Nanobody variants against a Fibrobacter DUF4176 domain-containing protein

Target sequence: MINGNYVEFLDNLNYGEEMYLKYKGKIYFVEGWHETKDPSKYFMCCFLVKGETEGQDKEYLWKTYKASLSECAQEFLEQPIFEGKKLPEIEREVEWVDDELG

Starting nanobody: EVQLVESGGGLVQAGGSLRLFCAASGFSVSRHMTAWLRQAPGKRREWVATIFVNGIIHYADSVKDRFTISRDNAKNTVSLQMNSLKPEDTAIYFCARPKVFLDPDQDIVAFYWGQGTQVTVSS

Modelled complex:
Amino acid sequence: MINGNYVEFLDNLNYGEEMYLKYKGKIYFVEGWHETKDPSKYFMCCFLVKGETEGQDKEYLWKTYKASLSECAQEFLEQPIFEGKKLPEIEREVEWVDDELG
Amino acid sequence: EVQLVESGGGLVQAGGSLRLFCAASGFSVSRHMTAWLRQAPGKRREWVATIFVNGIIHYADSVKDRFTISRDNAKNTVSLQMNSLKPEDTAIYFCARPKVFLDPDQDIVAFYWGQGTQVTVSS
Repeated sequence: MINGNYVEFLDNLNYGEEMYLKYKGKIYFVEGWHETKDPSKYFMCCFLVKGETEGQDKEYLWKTYKASLSECAQEFLEQPIFEGKKLPEIEREVEWVDDELG
Repeated sequence: EVQLVESGGGLVQAGGSLRLFCAASGFSVSRHMTAWLRQAPGKRREWVATIFVNGIIHYADSVKDRFTISRDNAKNTVSLQMNSLKPEDTAIYFCARPKVFLDPDQDIVAFYWGQGTQVTVSS
């Protein structure tokens, strides 16, 4: 389970919080924001954390643009990007890490 | 313990330049978004710039093309290069690790704030 806080995780996802998830030895990062040049365009993405170089951030597992972060979050939950599974299917095995990843 | 410490503020004449530094401890600047905000006398704190984990950078319209945010992962610092300074840039500048992305139209919410560094631009 996402540290027993799956409902809280979903709320934070809808607000675009930066979140790190650990699953089967891999670390995933999710973030979202409003595109400042387009008032109706929100961005959300997920990628694997492979170190601290900015170059690796360009290999998204998934990304989307929607009219709201809530719509981005709904699409995020449908993506089979966690070892071929969707987050709701495996959230009980996922650790939501709040800060530094060691 | 998470700490943010700003430095580099001072008095500068209009048209001049100044570089601010934010030293972070207790977290990595490469793994969390970091922002600069400022508060002028008698005004609300306003957002200046954000650098996201993936390296994308957003600026407030009022500082775009004059200010540059950057980070140094090896030193665990974030900096703000301020060029073509104006008297209206006079403010206390804060480094922050926000809870969510900062939008000019939303209230500012941050996990951690620095103490601030004063920048005074004289005409």

All structures and binding effects here were computed rather than measured, so they may be mistaken.

1. S30R, in CDR1, was predicted to impair binding. The original serine rested against Glu52 in a target loop. An arginine might seem a natural partner for that acid, but the variant could not be placed reliably on the target, leaving no new contacts to explain the result. The starting sequence remained the working design.

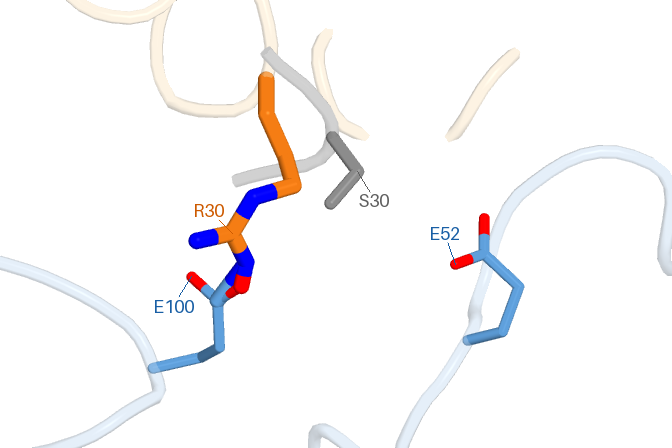
S30R near target Glu52 and Glu100, with the old side chain in gray, the new one in orange and target residues in blue. The close-ups each come from a single predicted structure, whose polar contacts are dashed; a bond that most other predictions lack is treated as absent in the text.

2. R31H, at the next CDR1 position, underperformed the working design in silico. Arg31 had made a backbone hydrogen bond to target Tyr20 and lain against target Leu101. The histidine variant had no dependable binding geometry, possibly because a shorter, mostly neutral side chain suited this acidic target less well. Arg31 stayed.

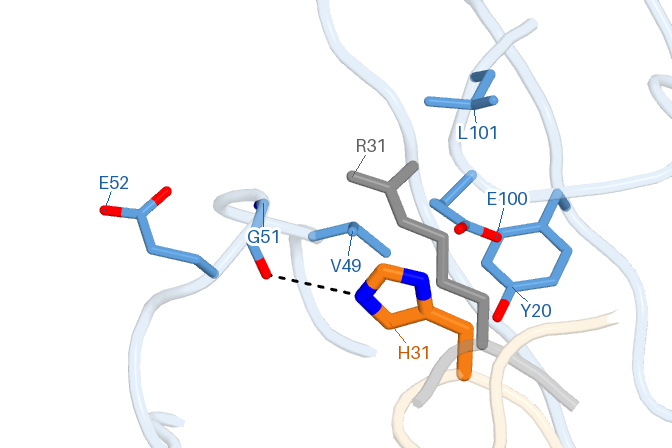
R31H among target Tyr20, Glu52, Glu100 and Leu101.

3. I56T, in CDR2, was expected to enhance affinity greatly. Isoleucine and threonine both packed against Trp33 on a target strand. Nearby, binder Asn54 gained a backbone hydrogen bond to target Glu31 and lost its contact with target Asp57. The smaller, more polar threonine may have let the loop settle differently while still touching the tryptophan. This became the working design.

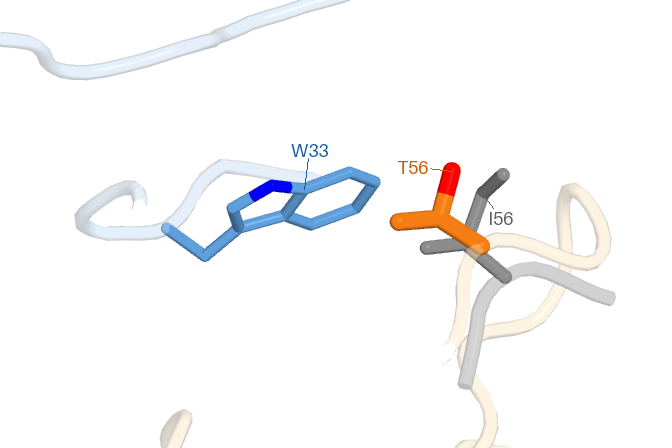
I56T beside target Trp33.

4. S30R, now on top of I56T, gave a predicted gain. Ser30 had no consistent partner in this background, whereas Arg30 hydrogen-bonded to the backbone of target Glu52 and Thr53, packed against Glu54 and formed a salt bridge with Asp57. Binder Arg31 also gained a salt bridge to target Glu52, and binder Asn73 a hydrogen bond to target Glu54. The contrast with variant 1 suggested that the arginine's value depended on the residue at binder position 56. S30R was carried forward.

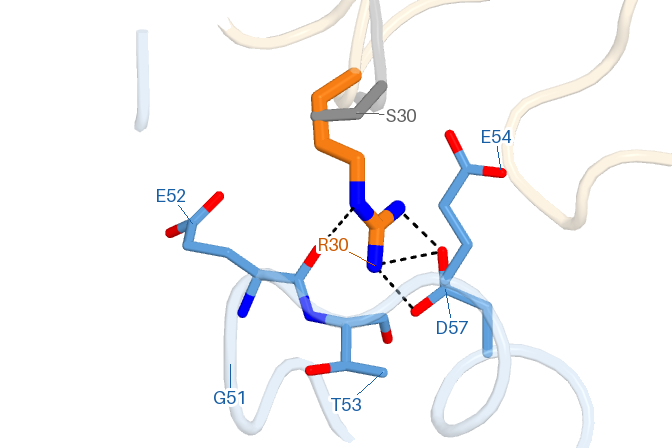
S30R with target Glu52, Thr53, Glu54 and Asp57.

5. F52V/K99N was computed to be strongly unfavorable. In the working design, CDR2 Phe52 leaned on target Trp33, and CDR3 Lys99 formed a salt bridge with target Glu17. The mutations removed an aromatic ring and a positive charge together, and no trustworthy complex emerged. Either could have been responsible, and neither was kept.

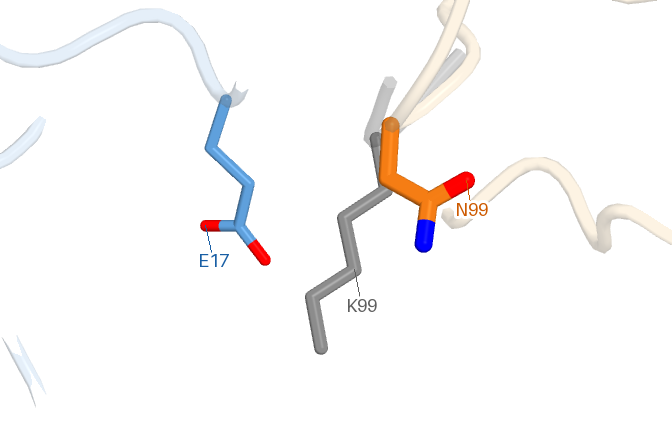
K99N near target Glu17, with the variant overlaid on the earlier design's pose.

6. T56M/H58V brought a large predicted loss. These CDR2 positions had both touched target Trp33, with binder His58 also reaching target Thr36. The variant's placement was too uncertain to read contacts from. This patch may have preferred polar side chains to hydrophobic ones, but the mutations were not tested separately. Both were dropped.

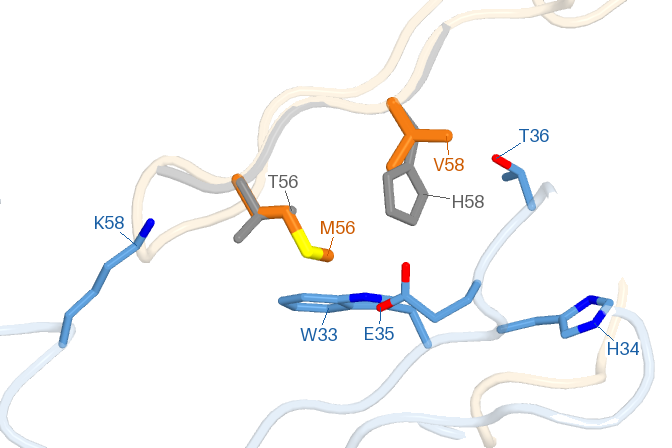
T56M/H58V superimposed on the earlier pose, near target Trp33, Thr36 and Lys58.

7. H32Y/N54T was expected to reduce affinity sharply and was set aside. Binder His32 had contacted target Asp99. Binder Asn54 had hydrogen-bonded to target Tyr60 and, through backbone, Glu31, while packing against target Trp33, Asp57 and Lys58. With no reliable structure for the variant, the effects of the larger ring and the branched threonine could not be told apart.

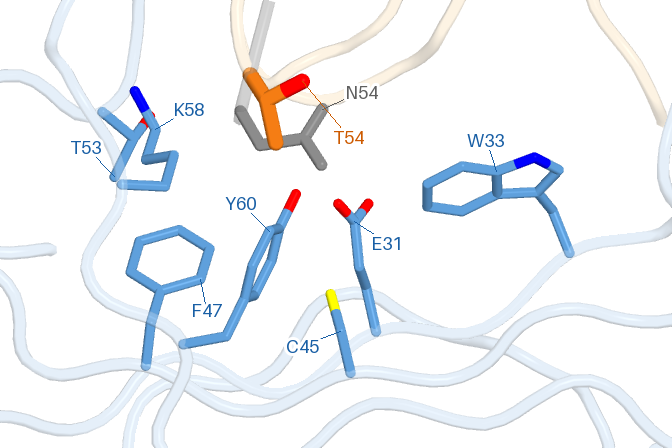
N54T among target Glu31, Trp33, Phe47, Lys58 and Tyr60.

8. N54R underperformed by a wide margin in silico, so the asparagine stayed. The mutation put a long cation where a compact amide had fitted among target Glu31, Trp33, Asp57, Lys58 and Tyr60. No convincing binding mode was found. Crowding or repulsion from target Lys58 may have outweighed any attraction to the neighboring acids.

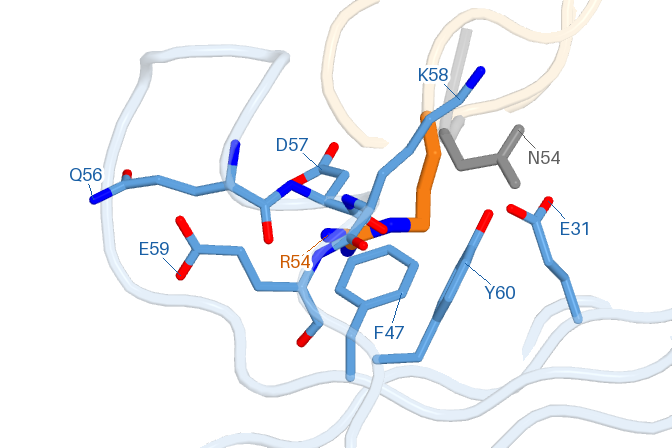
N54R laid onto the earlier pose, with target Glu31, Asp57, Lys58 and Tyr60.

9. R97T, in CDR3, was predicted to impair binding severely. Arg97 had formed a salt bridge with Asp99 in the target's C-terminal loop, which a short, neutral threonine could not reproduce. Losing that charge pair was a plausible cause, although the variant's position on the target was unresolved. Arg97 was retained.

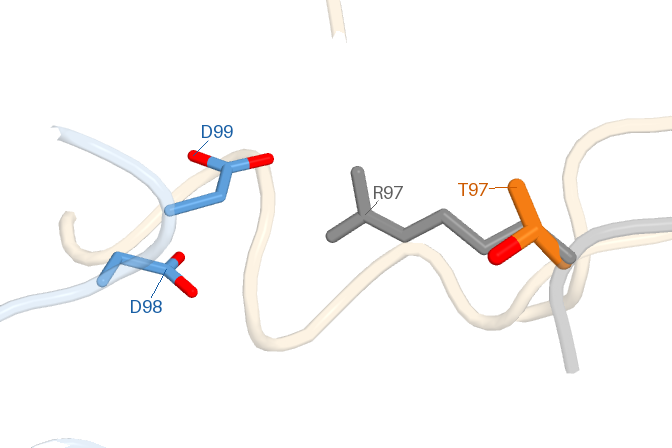
R97T overlaid on the earlier pose beside target Asp98 and Asp99.

10. R31Y produced a large predicted loss. Tyrosine preserved the hydrogen bonds to target Tyr20 and Gly51 and added packing against target Val49, Glu52 and Glu100, but the salt bridge to Glu52 disappeared. Binder Arg30 shifted its packing from target Glu54 to Glu52, and binder His58 gained a hydrogen bond to target Glu35. Charge apparently mattered more than added surface between these acidic loops, and the working design was unchanged.

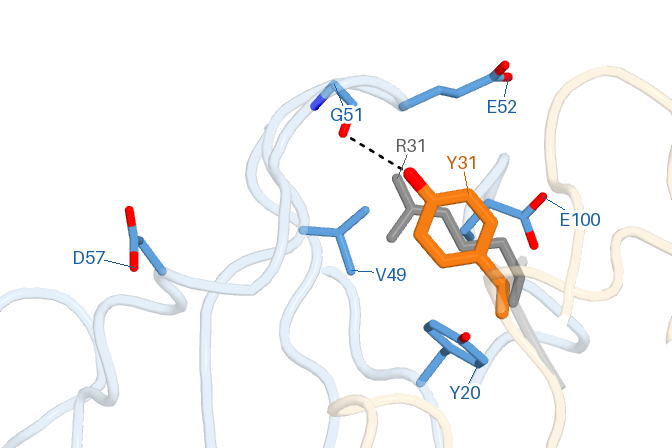
R31Y with target Tyr20, Val49, Gly51, Glu52 and Glu100.

11. H32Y on its own was computed to be highly unfavorable. His32 had sat against target Asp99, and the tyrosine variant yielded no credible arrangement, perhaps because the larger ring did not fit. This mutation could therefore have accounted for variant 7, leaving the effect of N54T unknown. The histidine stayed.

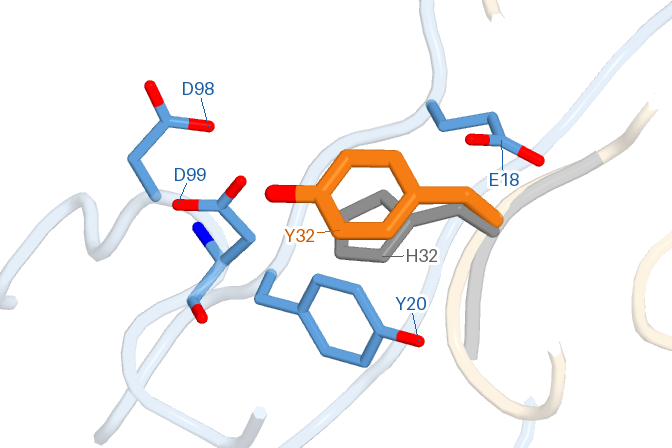
H32Y superimposed on the earlier pose, near target Glu18, Tyr20, Asp98 and Asp99.

12. R31E/H32F fell far short of the working design in silico and was discarded. It reversed the charge that had paired with target Glu52 and placed a nonpolar ring where histidine had met target Asp99. Both changes looked poorly matched to an acidic surface, but the modelled complex was too uncertain to confirm either explanation.

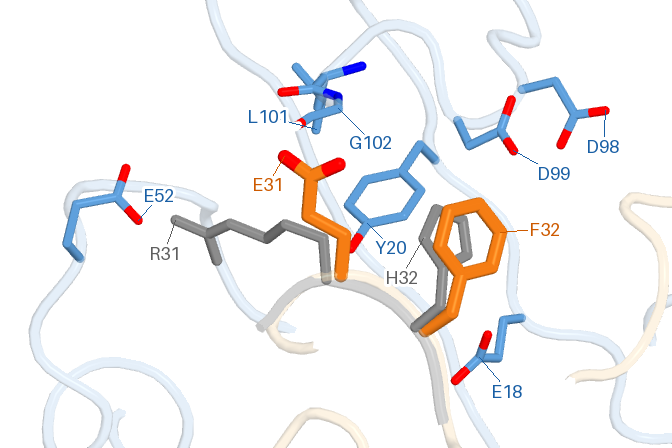
R31E/H32F laid onto the earlier pose, with target Glu18, Tyr20, Glu52 and Asp99.

13. N54R/F101Y was expected to reduce affinity greatly. Besides replacing the asparagine bonded to target Tyr60, it added a hydroxyl to CDR3 Phe101, which had nestled against target Trp33, His34 and Leu69. The new contacts could not be established. Since N54R alone had already caused a large predicted loss, this said little about F101Y. Neither was adopted.

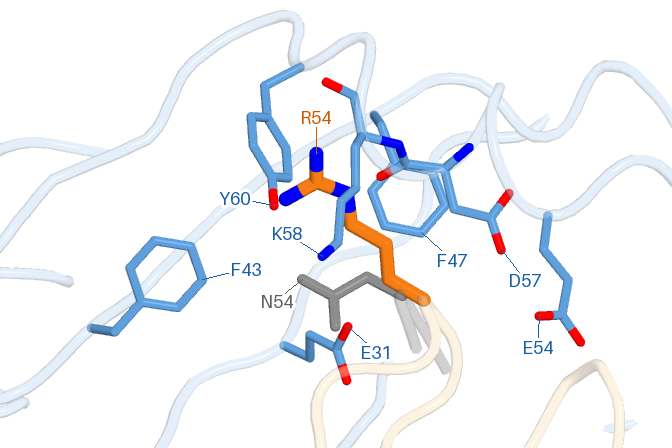
N54R overlaid on the earlier pose among target Glu31, Phe47, Asp57, Lys58 and Tyr60.

14. N54D/V100Y was predicted to improve binding. Binder Asp54 kept the hydrogen bond to target Tyr60 and the packing against Asp57 and Lys58, while trading target Trp33 for Phe47. It also lost the backbone bond to target Glu31 and sat close to that like charge, and binder Arg31 lost its bridge to target Glu52. In CDR3, Tyr100 touched target Tyr15 and Glu17, as valine had. The contacts did not clearly explain the gain, and neither mutation could be credited alone. Both entered the working design.

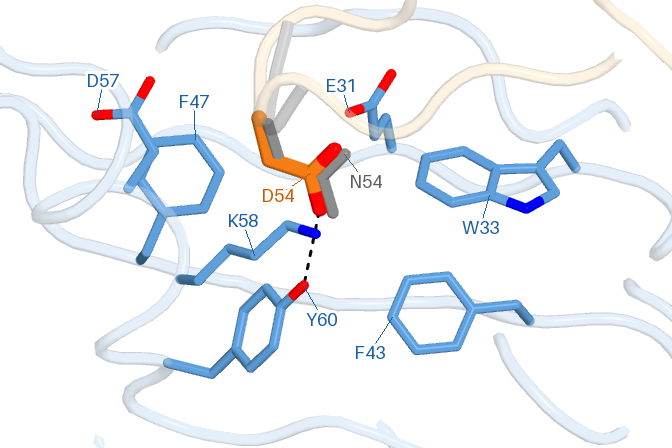
N54D with target Glu31, Trp33, Phe47, Asp57, Lys58 and Tyr60.

15. R31Y/D54T led to a large predicted loss and was not kept. Binder Tyr31 packed against target Tyr20, Val49 and Glu100 but lacked arginine's salt bridge to Glu100 and hydrogen bond to Gly51. Binder Thr54 touched target Trp33 and made a backbone hydrogen bond to Lys58, giving up the bond to Tyr60. Binder Arg30 also lost its bridge to target Asp57. Given variant 10, R31Y may have been enough to explain the result.

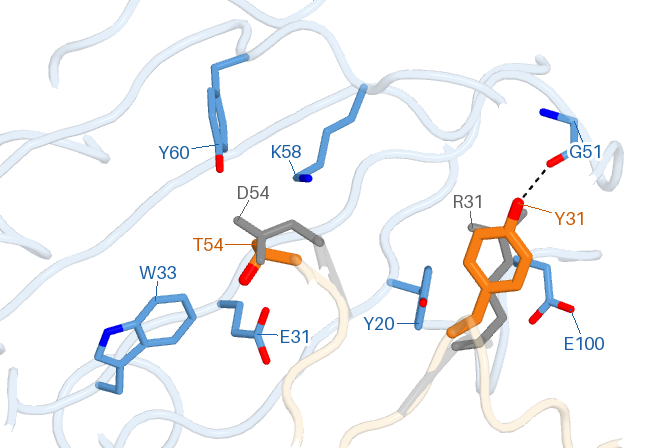
R31Y/D54T with target Tyr20, Trp33, Gly51, Lys58, Tyr60 and Glu100.

16. H58Q/Y100H outperformed the working design in silico. Binder His58 had simply rested against target Glu35 and Thr36, whereas Gln58 hydrogen-bonded to the backbone of target His34 and Thr36 and to the Thr36 side chain. Binder His100 kept tyrosine's contacts with target Tyr15 and Glu17, and binder His32 gained packing against target Glu18. The flexible amide's new bonds offered a plausible explanation, though its contribution was not isolated. Both mutations were carried forward.

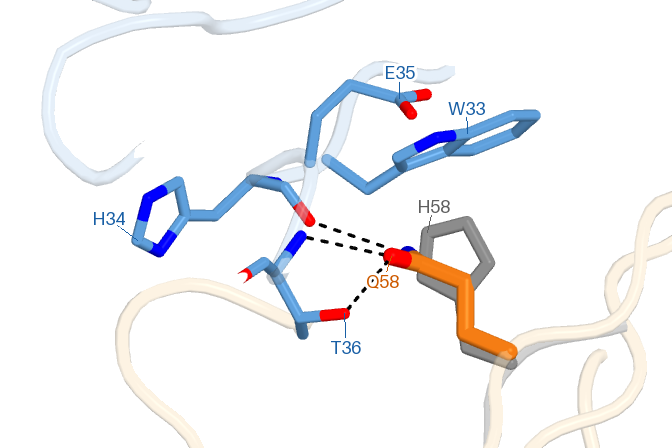
H58Q beside target Trp33, His34, Glu35 and Thr36.

17. F52Y was computed to be unfavorable. Either ring packed against target Trp33, but with tyrosine, binder Gln58 lost its hydrogen bonds to target Thr36, and binder His32 its packing against target Glu18. New contacts, including a salt bridge from binder Asp61 to target Lys37, apparently did not compensate. The hydroxyl may have nudged the interface out of register. Phe52 stayed.

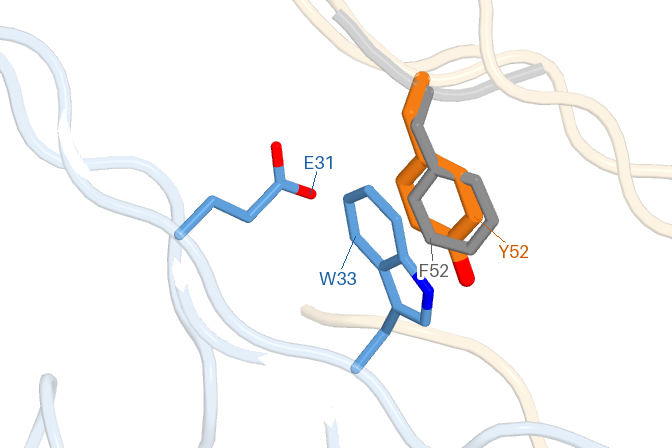
F52Y next to target Glu31 and Trp33.

18. T56D was expected to reduce affinity. Aspartate still touched target Trp33 and added a salt bridge to target Lys58. However, binder Arg30 lost its contacts with target Glu54 and Asp57, and binder Arg31 its hydrogen bond to target Gly51. The new charge pair in CDR2 seemed to come at the expense of CDR1, and threonine was retained.

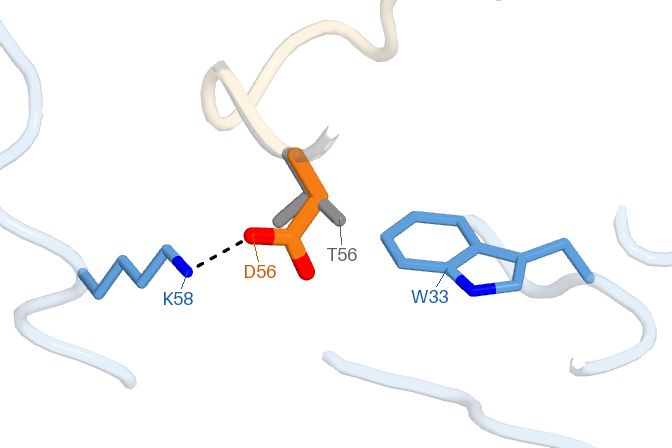
T56D with target Trp33 and Lys58.

The best design overall was variant 16, which carried S30R/N54D/I56T/H58Q/V100H relative to the start. It was predicted to bind far better than the starting nanobody, with a confidently modelled interface.

Final sequence: EVQLVESGGGLVQAGGSLRLFCAASGFSVRRHMTAWLRQAPGKRREWVATIFVDGTIQYADSVKDRFTISRDNAKNTVSLQMNSLKPEDTAIYFCARPKHFLDPDQDIVAFYWGQGTQVTVSS

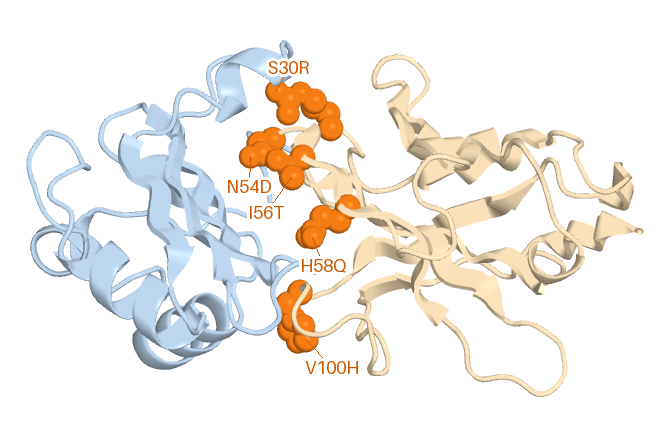
The whole final complex, with the target in pale blue, the binder in pale orange and side chains that differ from the start as orange spheres.

Taken together, the predictions favored positive charge facing the target's acidic loops and helix. In the final model, binder Arg30 paired with target Asp57, Arg31 with target Glu100, Arg71 with target Glu54 and Lys99 with target Glu17. Binder Arg97 was also worth keeping, although its earlier salt bridge was absent from that model. Binder His32 and Met33 held target Glu18.

Around target Trp33, the preferred binder residues were phenylalanine at 52 and 101 and a small, neutral threonine at 56, the background in which Arg30 helped. Binder position 54 suited a compact residue able to hydrogen-bond to target Tyr60. Asp54, Gln58 and His100 completed the favored binder, with the caveat that each arrived in a double mutation.

The predictions argued against replacing binder Arg31 or Arg97, and against tyrosine at 32 or 52, arginine at 54 and aspartate at 56. They favored new contacts that fitted alongside the charged CDR1 interactions, and an extra salt bridge or more packing was not enough in itself.